Changing a nanobody against a Zavarzinia 2Fe-2S ferredoxin

Target ferredoxin: MSEITVTFVQKDGERRHFTAASGQTLMEVGRAGDVRGILGECGGACSCGTCRVVVEDEAQRRLVGDAGGLEADLLFFFDDNPPGTRLACQIRLAPELDRLVVTVPQD

Starting binder, numbered sequentially rather than by an antibody scheme: EVQLVESGGGLVQTGDSLRLSCAASGSGLNFDAAAWFRQAPGKQRELVARVLDDDDIYYADFAKVRFTISRDTAKQTVYLQMSSLRPEDTAVYYCAVEAGHFAYWGQGTQVTVSS

Modelled complex:
Amino acid sequence: MSEITVTFVQKDGERRHFTAASGQTLMEVGRAGDVRGILGECGGACSCGTCRVVVEDEAQRRLVGDAGGLEADLLFFFDDNPPGTRLACQIRLAPELDRLVVTVPQD
Amino acid sequence: EVQLVESGGGLVQTGDSLRLSCAASGSGLNFDAAAWFRQAPGKQRELVARVLDDDDIYYADFAKVRFTISRDTAKQTVYLQMSSLRPEDTAVYYCAVEAGHFAYWGQGTQVTVSS
């Protein structure tokens, strides 16, 4: 079974835990769980920036990988992103990302 | 609510210039950042230029010499002056602004550069 656990840490420190299926995006999980600050206005088209998350753990950053292409351009446009910032719509969940923890820096 | 309307696109010839405008309307928002992106047929949307509210400006390498981003804060308008246009500049050009933690996009304006 390719179910994995993900955790969103809200701006106020609240930890929200979800079970997700491999193949979903992190944004889809956050929206389904009503995670504050995960709006996904563009529906995952990587154009609105309303799904920003921070992968704080360095080992998990390596598993998730670096942003490239349009995602990198969008993150640069927002400026002032801490290391590990990604757009959740661009993180596709897989078994190796089990127990992924991200911070949602906006609400 | 912020609404963005791009204008100034059209069909031009290689070597021509165009000035794109992006008018922001809504409740007097101050932008933290404004930018132009473009999307050519079959390609991913890409950043062309970005200006921050402290007037720090970034240009993509392809735009660095030929394009100038500017803004008129009083009119809430962002401009992209494009010169020495080439066929590879053909794309839909999108204006974007960032206010708070939210990005707003226009509907885009088509720029077509013929040989």

All structures and binding effects here are computed, not measured.

Mutant 1. Problem: Binder Tyr58 rests on target Phe76, and binder Phe102 on target Glu41 and Thr50. Should tyrosine 58 to lysine and phenylalanine 102 to isoleucine go into affinity maturation? Solution: No; they are predicted to undermine binding. No reliable pose emerges, though losing two aromatic surfaces is a plausible cause. The starting design remains the incumbent.

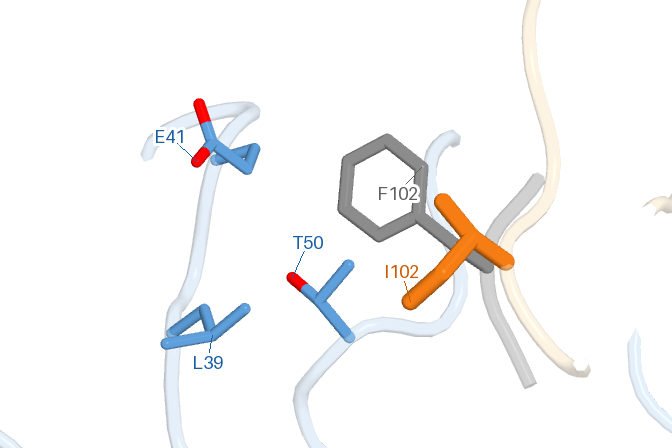
Phenylalanine 102 to isoleucine, overlaid on the earlier pose, with the old side chain gray, the new orange, and target Leu39, Glu41 and Thr50 blue. The close-ups each come from a single predicted structure, whose polar contacts are dashed; the description keeps to bonds found in a majority of the models.

Mutant 2. Problem: Binder Ala33, in CDR1, touches target Phe77, while Phe102 lies in CDR3. Do alanine 33 to tryptophan and phenylalanine 102 to proline affect binding? Solution: They seem to: predicted binding weakens sharply. The complex cannot be modelled with confidence. Tryptophan may crowd Phe77, or proline may distort CDR3.

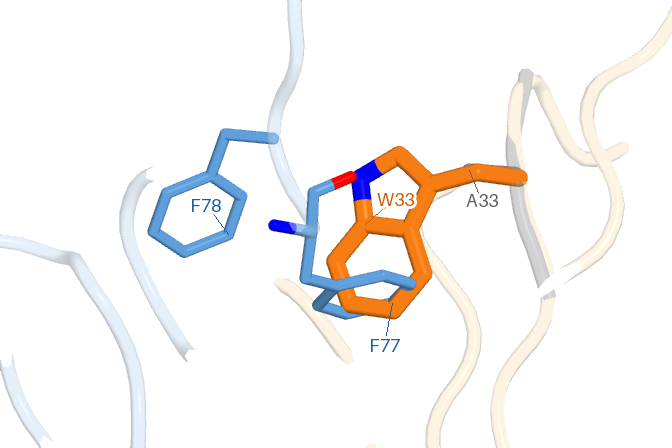
Alanine 33 to tryptophan, overlaid on the earlier pose, near target Phe77 and Phe78.

Mutant 3. Problem: Binder Arg50, in CDR2, packs against target Phe76 and Phe77, hydrogen-bonds to the Phe76 backbone and forms a salt bridge with Asp79. Binder His101 grazes target Gly49 and Arg52. Do arginine 50 to leucine and histidine 101 to tryptophan give better affinity than the incumbent has? Solution: No, poorer predicted affinity. The pose is uncertain, but leucine cannot supply arginine's polar bonds.

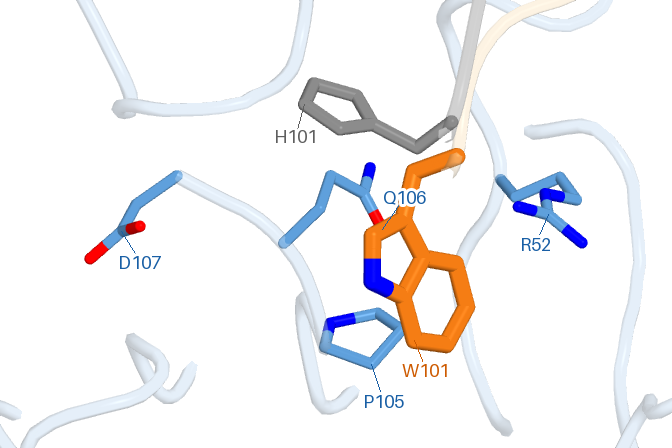
Histidine 101 to tryptophan, near target Arg52, Pro105, Gln106 and Asp107.

Mutant 4. Problem: Binder Arg50 and Tyr58 both contact target Phe76. Should arginine 50 to phenylalanine and tyrosine 58 to asparagine be carried forward? Solution: No; they are predicted to undermine binding badly. No dependable pose results, perhaps because both supports for Phe76 change at once.

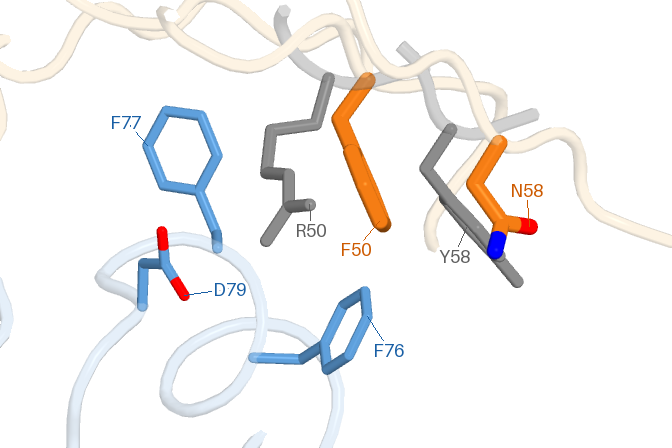
Arginine 50 to phenylalanine and tyrosine 58 to asparagine, near target Phe76, Phe77 and Asp79.

Mutant 5. Problem: Binder Ala33 and Ala103 touch target Phe77 and Phe78, respectively. Do alanine 33 to proline and alanine 103 to valine affect binding? Solution: They don't appear to in the model, so the incumbent stays. Proline keeps the Phe77 contact, and valine reaches target Cys48 and Phe77 as well as Phe78. Compact nonpolar residues apparently fit, but extra contacts need not help.

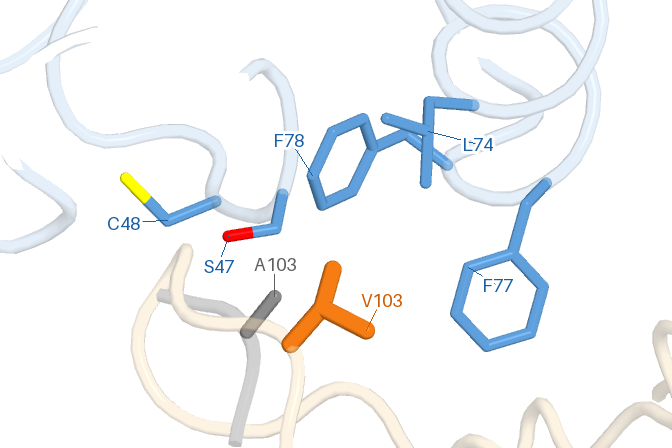
Alanine 103 to valine, near target Ser47, Cys48, Leu74, Phe77 and Phe78.

Mutant 6. Problem: Binder Ala33 and Arg50 share target Phe77. Do alanine 33 to tyrosine and arginine 50 to valine give better affinity? Solution: No, far poorer predicted affinity. With no trustworthy pose, crowding by tyrosine and the loss of arginine's bonds are both possible causes.

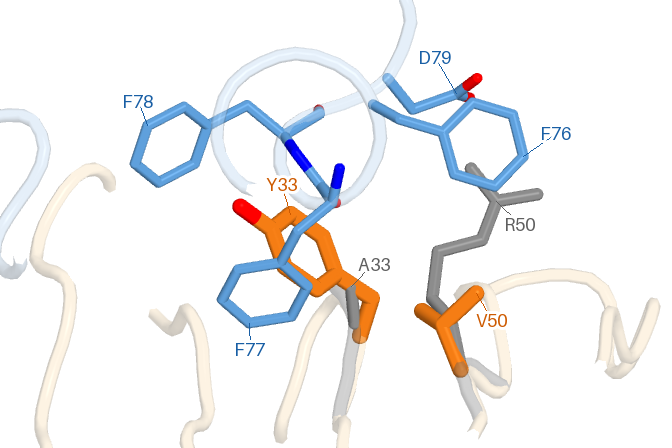
Arginine 50 to valine and alanine 33 to tyrosine, overlaid on the earlier pose, near target Phe76, Phe77, Phe78 and Asp79.

Mutant 7. Problem: Binder Ala33 meets target Phe77, and binder Glu98, in CDR3, lies against Phe77 and Phe78. Should alanine 33 to proline and glutamate 98 to alanine go into affinity maturation? Solution: Yes; they are predicted to boost binding, and this mutant becomes the incumbent. Both positions keep their partners. Removing a charge from an oily surface of an acidic target may help, though neither change is tested alone.

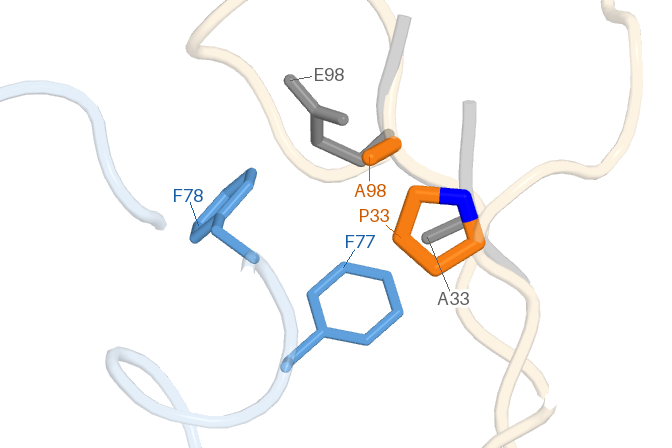
Glutamate 98 to alanine and alanine 33 to proline, near target Phe77 and Phe78.

Mutant 8. Problem: Binder Arg50 still bonds to target Phe76 and Asp79, and binder Phe102 now touches target Leu39 besides Glu41 and Thr50. Do arginine 50 to valine and phenylalanine 102 to tryptophan affect binding? Solution: They seem to: predicted binding weakens greatly. No convincing pose forms. Valine gives up the polar bonds, and tryptophan may be too large.

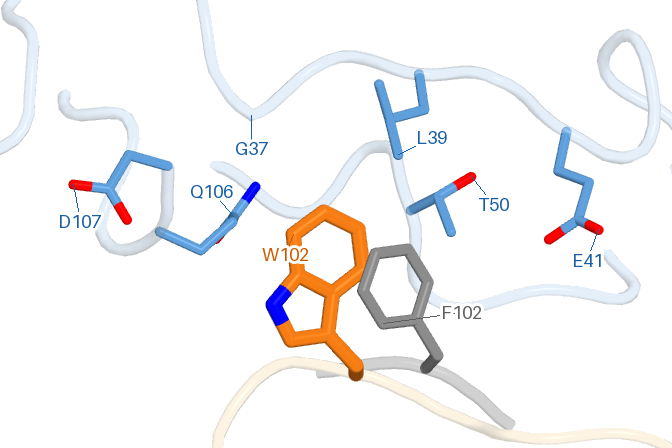
Phenylalanine 102 to tryptophan, near target Leu39, Glu41, Thr50 and Gln106.

Mutant 9. Problem: Binder Ala34 only brushes target Phe77, while binder Tyr58 leans on target Phe76. Do alanine 34 to serine and tyrosine 58 to glycine give better affinity? Solution: No, poorer predicted affinity. Serine stays marginal, glycine makes no lasting contact, and binder Gln44 loses its hydrogen bond to the backbone of target Leu70. Uncovering Phe76 may loosen the wider interface.

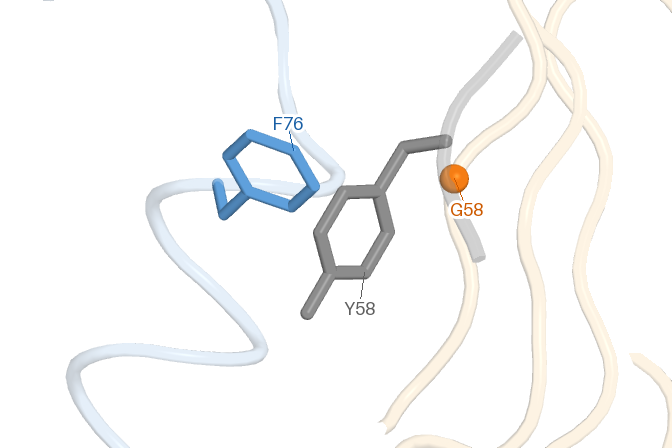
Tyrosine 58 to glycine, near target Phe76.

Mutant 10. Problem: Binder Arg50 engages target Phe76, Phe77 and Asp79, and binder Gly100 skims target Phe78. Should arginine 50 to valine and glycine 100 to methionine be carried forward? Solution: No; they are predicted to undermine binding. Valine touches both Phe76 and Phe77 but lacks the hydrogen bond and salt bridge. Methionine finds no steady partner, and binder Leu47 slips off Phe76. Nonpolar contact alone seems insufficient at position 50.

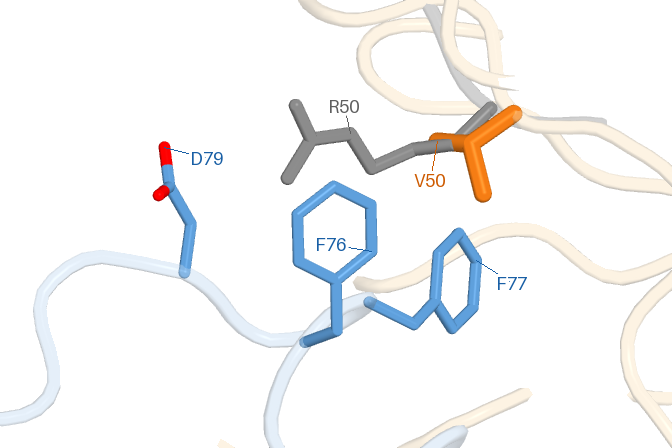
Arginine 50 to valine, near target Phe76, Phe77 and Asp79.

Mutant 11. Problem: Binder Tyr58 covers target Phe76, and binder Ala103 meets target Phe78. Do tyrosine 58 to valine and alanine 103 to leucine affect binding? Solution: They seem to: predicted binding weakens sharply. The pose is unresolved. Valine may fall short of Phe76, or leucine may overfill a space that accepted valine in mutant 5.

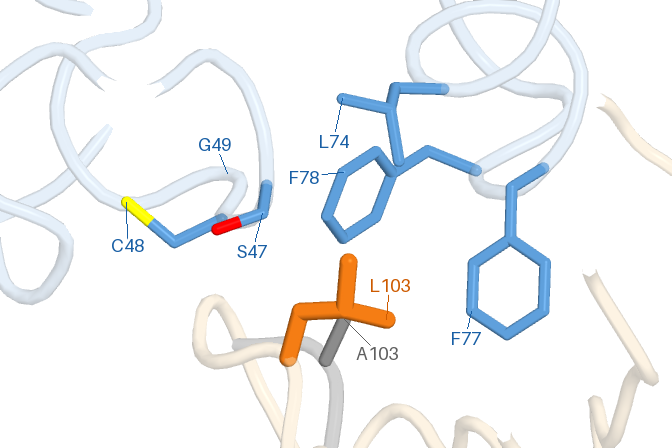
Alanine 103 to leucine, near target Ser47, Cys48, Leu74, Phe77 and Phe78.

Mutant 12. Problem: Binder Ala35 sits against target Phe77, and binder Phe102 against target Leu39, Glu41 and Thr50. Do alanine 35 to isoleucine and phenylalanine 102 to tyrosine give better affinity? Solution: No, far poorer predicted affinity. No reliable pose shows why, but either addition could overcrowd a snug fit.

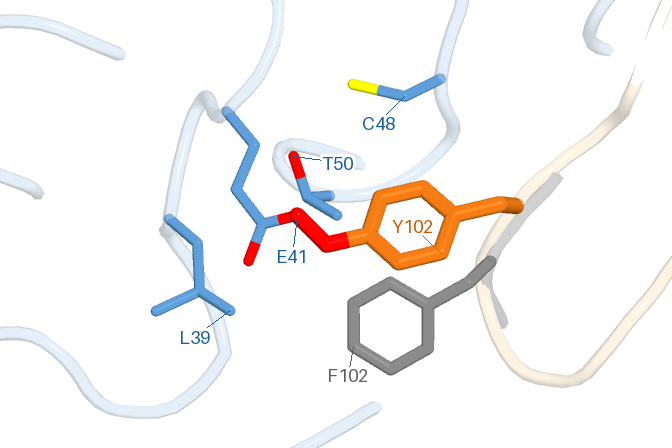
Phenylalanine 102 to tyrosine, near target Leu39, Glu41, Cys48 and Thr50.

Mutant 13. Problem: Binder Pro33 and Arg50 both touch target Phe77. Should proline 33 to leucine and arginine 50 to lysine go into affinity maturation? Solution: No; they are predicted to undermine binding severely, leaving no clear pose. Lysine keeps the charge but lacks arginine's flat hydrogen-bonding group, and leucine may be too bulky.

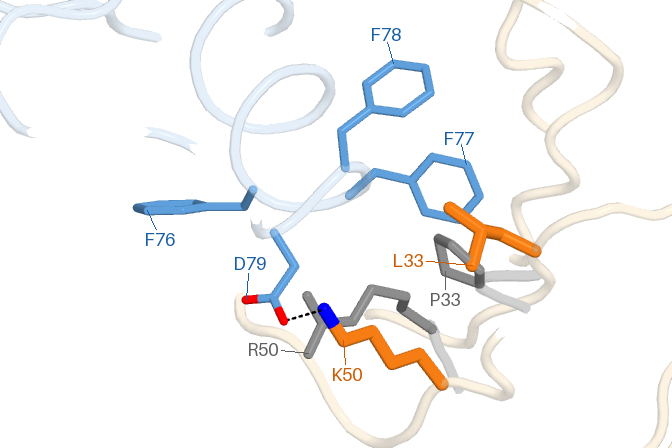
Arginine 50 to lysine and proline 33 to leucine, near target Phe76, Phe77, Phe78 and Asp79.

Mutant 14. Problem: Binder Tyr58 and Ala96 contact target Phe76 and Phe77, respectively. Do tyrosine 58 to tryptophan and alanine 96 to leucine affect binding? Solution: They don't appear to in the model, so the incumbent stays. Both keep their partners, while binder Phe37 gains target Asp73 and binder Ala98 loses target Phe78. Another aromatic ring seems able to cover Phe76.

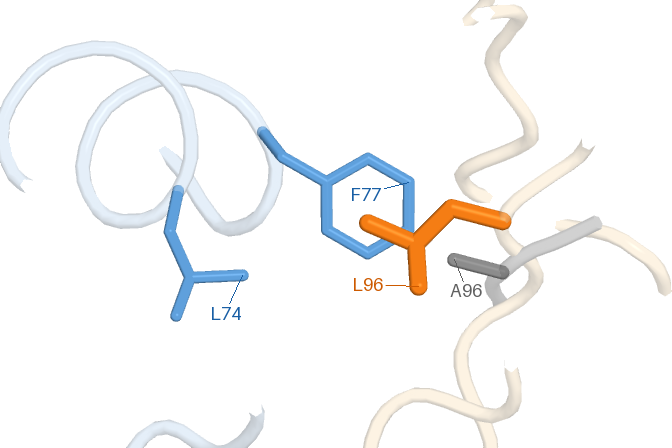
Alanine 96 to leucine, near target Leu74 and Phe77.

Mutant 15. Problem: Binder Arg50 bonds to target Phe76 and Asp79, and binder Phe102 spans target Leu39, Glu41 and Thr50. Do arginine 50 to serine and phenylalanine 102 to leucine give better affinity? Solution: No, far poorer predicted affinity. The model settles on no firm pose, possibly because both replacements have less reach.

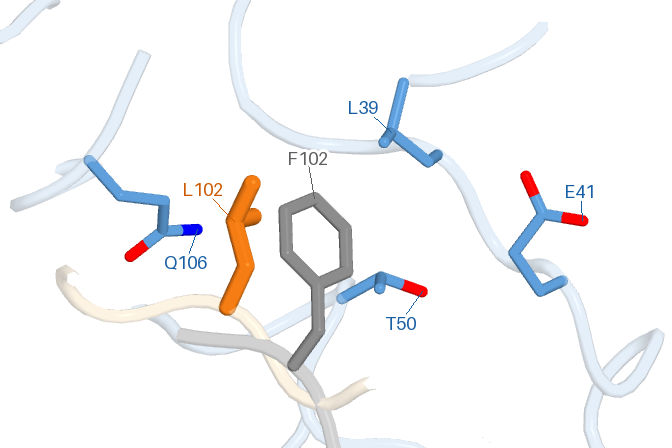
Phenylalanine 102 to leucine, near target Leu39, Glu41, Thr50 and Gln106.

Mutant 16. Problem: Binder Leu52 touches target Asp79, and binder His101 now hydrogen-bonds to target Arg52 and rests on Gln106. Should leucine 52 to histidine and histidine 101 to leucine be carried forward? Solution: Yes; they are predicted to boost binding greatly, making this mutant the incumbent. Binder His52 has no steady contact. Binder Leu101 nestles against target Gly49, Thr50, Arg52, Phe78 and Gln106, with a backbone-to-backbone hydrogen bond to Gly49. That closer fit may explain the gain, although the changes are not separated.

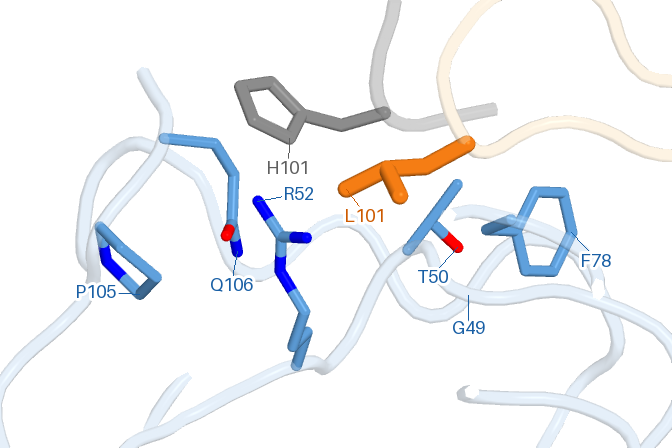
Histidine 101 to leucine, near target Gly49, Thr50, Arg52, Phe78 and Gln106.

Mutant 17. Problem: Binder Tyr58 still meets target Phe76, and binder Phe102 target Leu39, Glu41 and Thr50. Do tyrosine 58 to lysine and phenylalanine 102 to valine affect binding? Solution: They seem to: predicted binding weakens. Lysine keeps touching Phe76, but valine loses Leu39 and only grazes target Glu41, Thr50 and Phe78, suggesting it is too short.

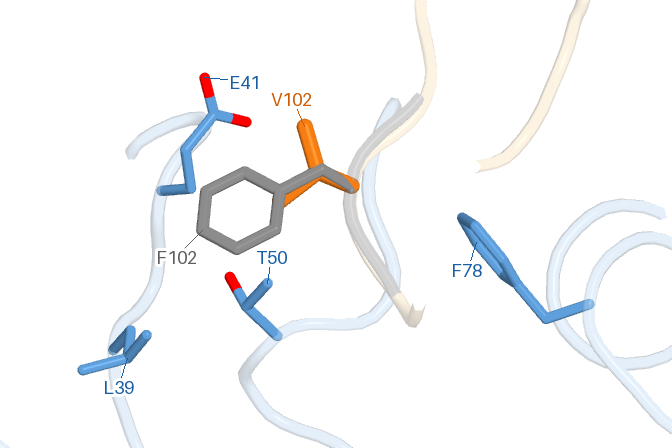
Phenylalanine 102 to valine, near target Leu39, Glu41, Thr50 and Phe78.

The best design is mutant 16, carrying alanine 33 to proline, leucine 52 to histidine, glutamate 98 to alanine and histidine 101 to leucine. It is predicted to bind far better than the start, and its modelled interface is moderately confident.

Final binder: EVQLVESGGGLVQTGDSLRLSCAASGSGLNFDPAAWFRQAPGKQRELVARVHDDDDIYYADFAKVRFTISRDTAKQTVYLQMSSLRPEDTAVYYCAVAAGLFAYWGQGTQVTVSS

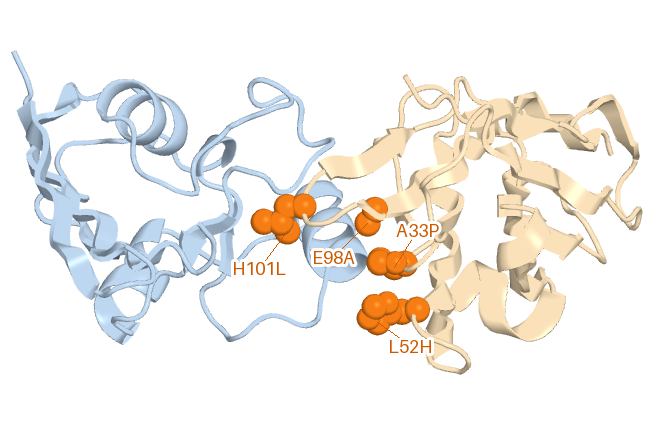
The final complex, with the target pale blue, the binder pale orange and side chains that differ from the start as orange spheres.

What does this target want? The predictions favor close, mostly nonpolar packing around its helical Phe76, Phe77 and Phe78. On the binder, that means compact residues at 33, 35, 98 and 103, an aromatic ring at 58, and arginine at 50, which retains its hydrogen bond to the Phe76 backbone in the final model, though not its salt bridge. They also favor Leu101 and Phe102 against the target loop around Gly49 and Thr50. Binder framework residues Phe37, Gln44, Arg45, Leu47 and Trp105, never varied, complete the interface at target Ser47, Leu70, Asp73, Phe76 and Phe77.

The predictions argue against replacing binder Arg50 or Phe102, removing the ring at 58, or adding much bulk at 33, 35 or 103. Because every mutant pairs two changes, each preference remains an inference.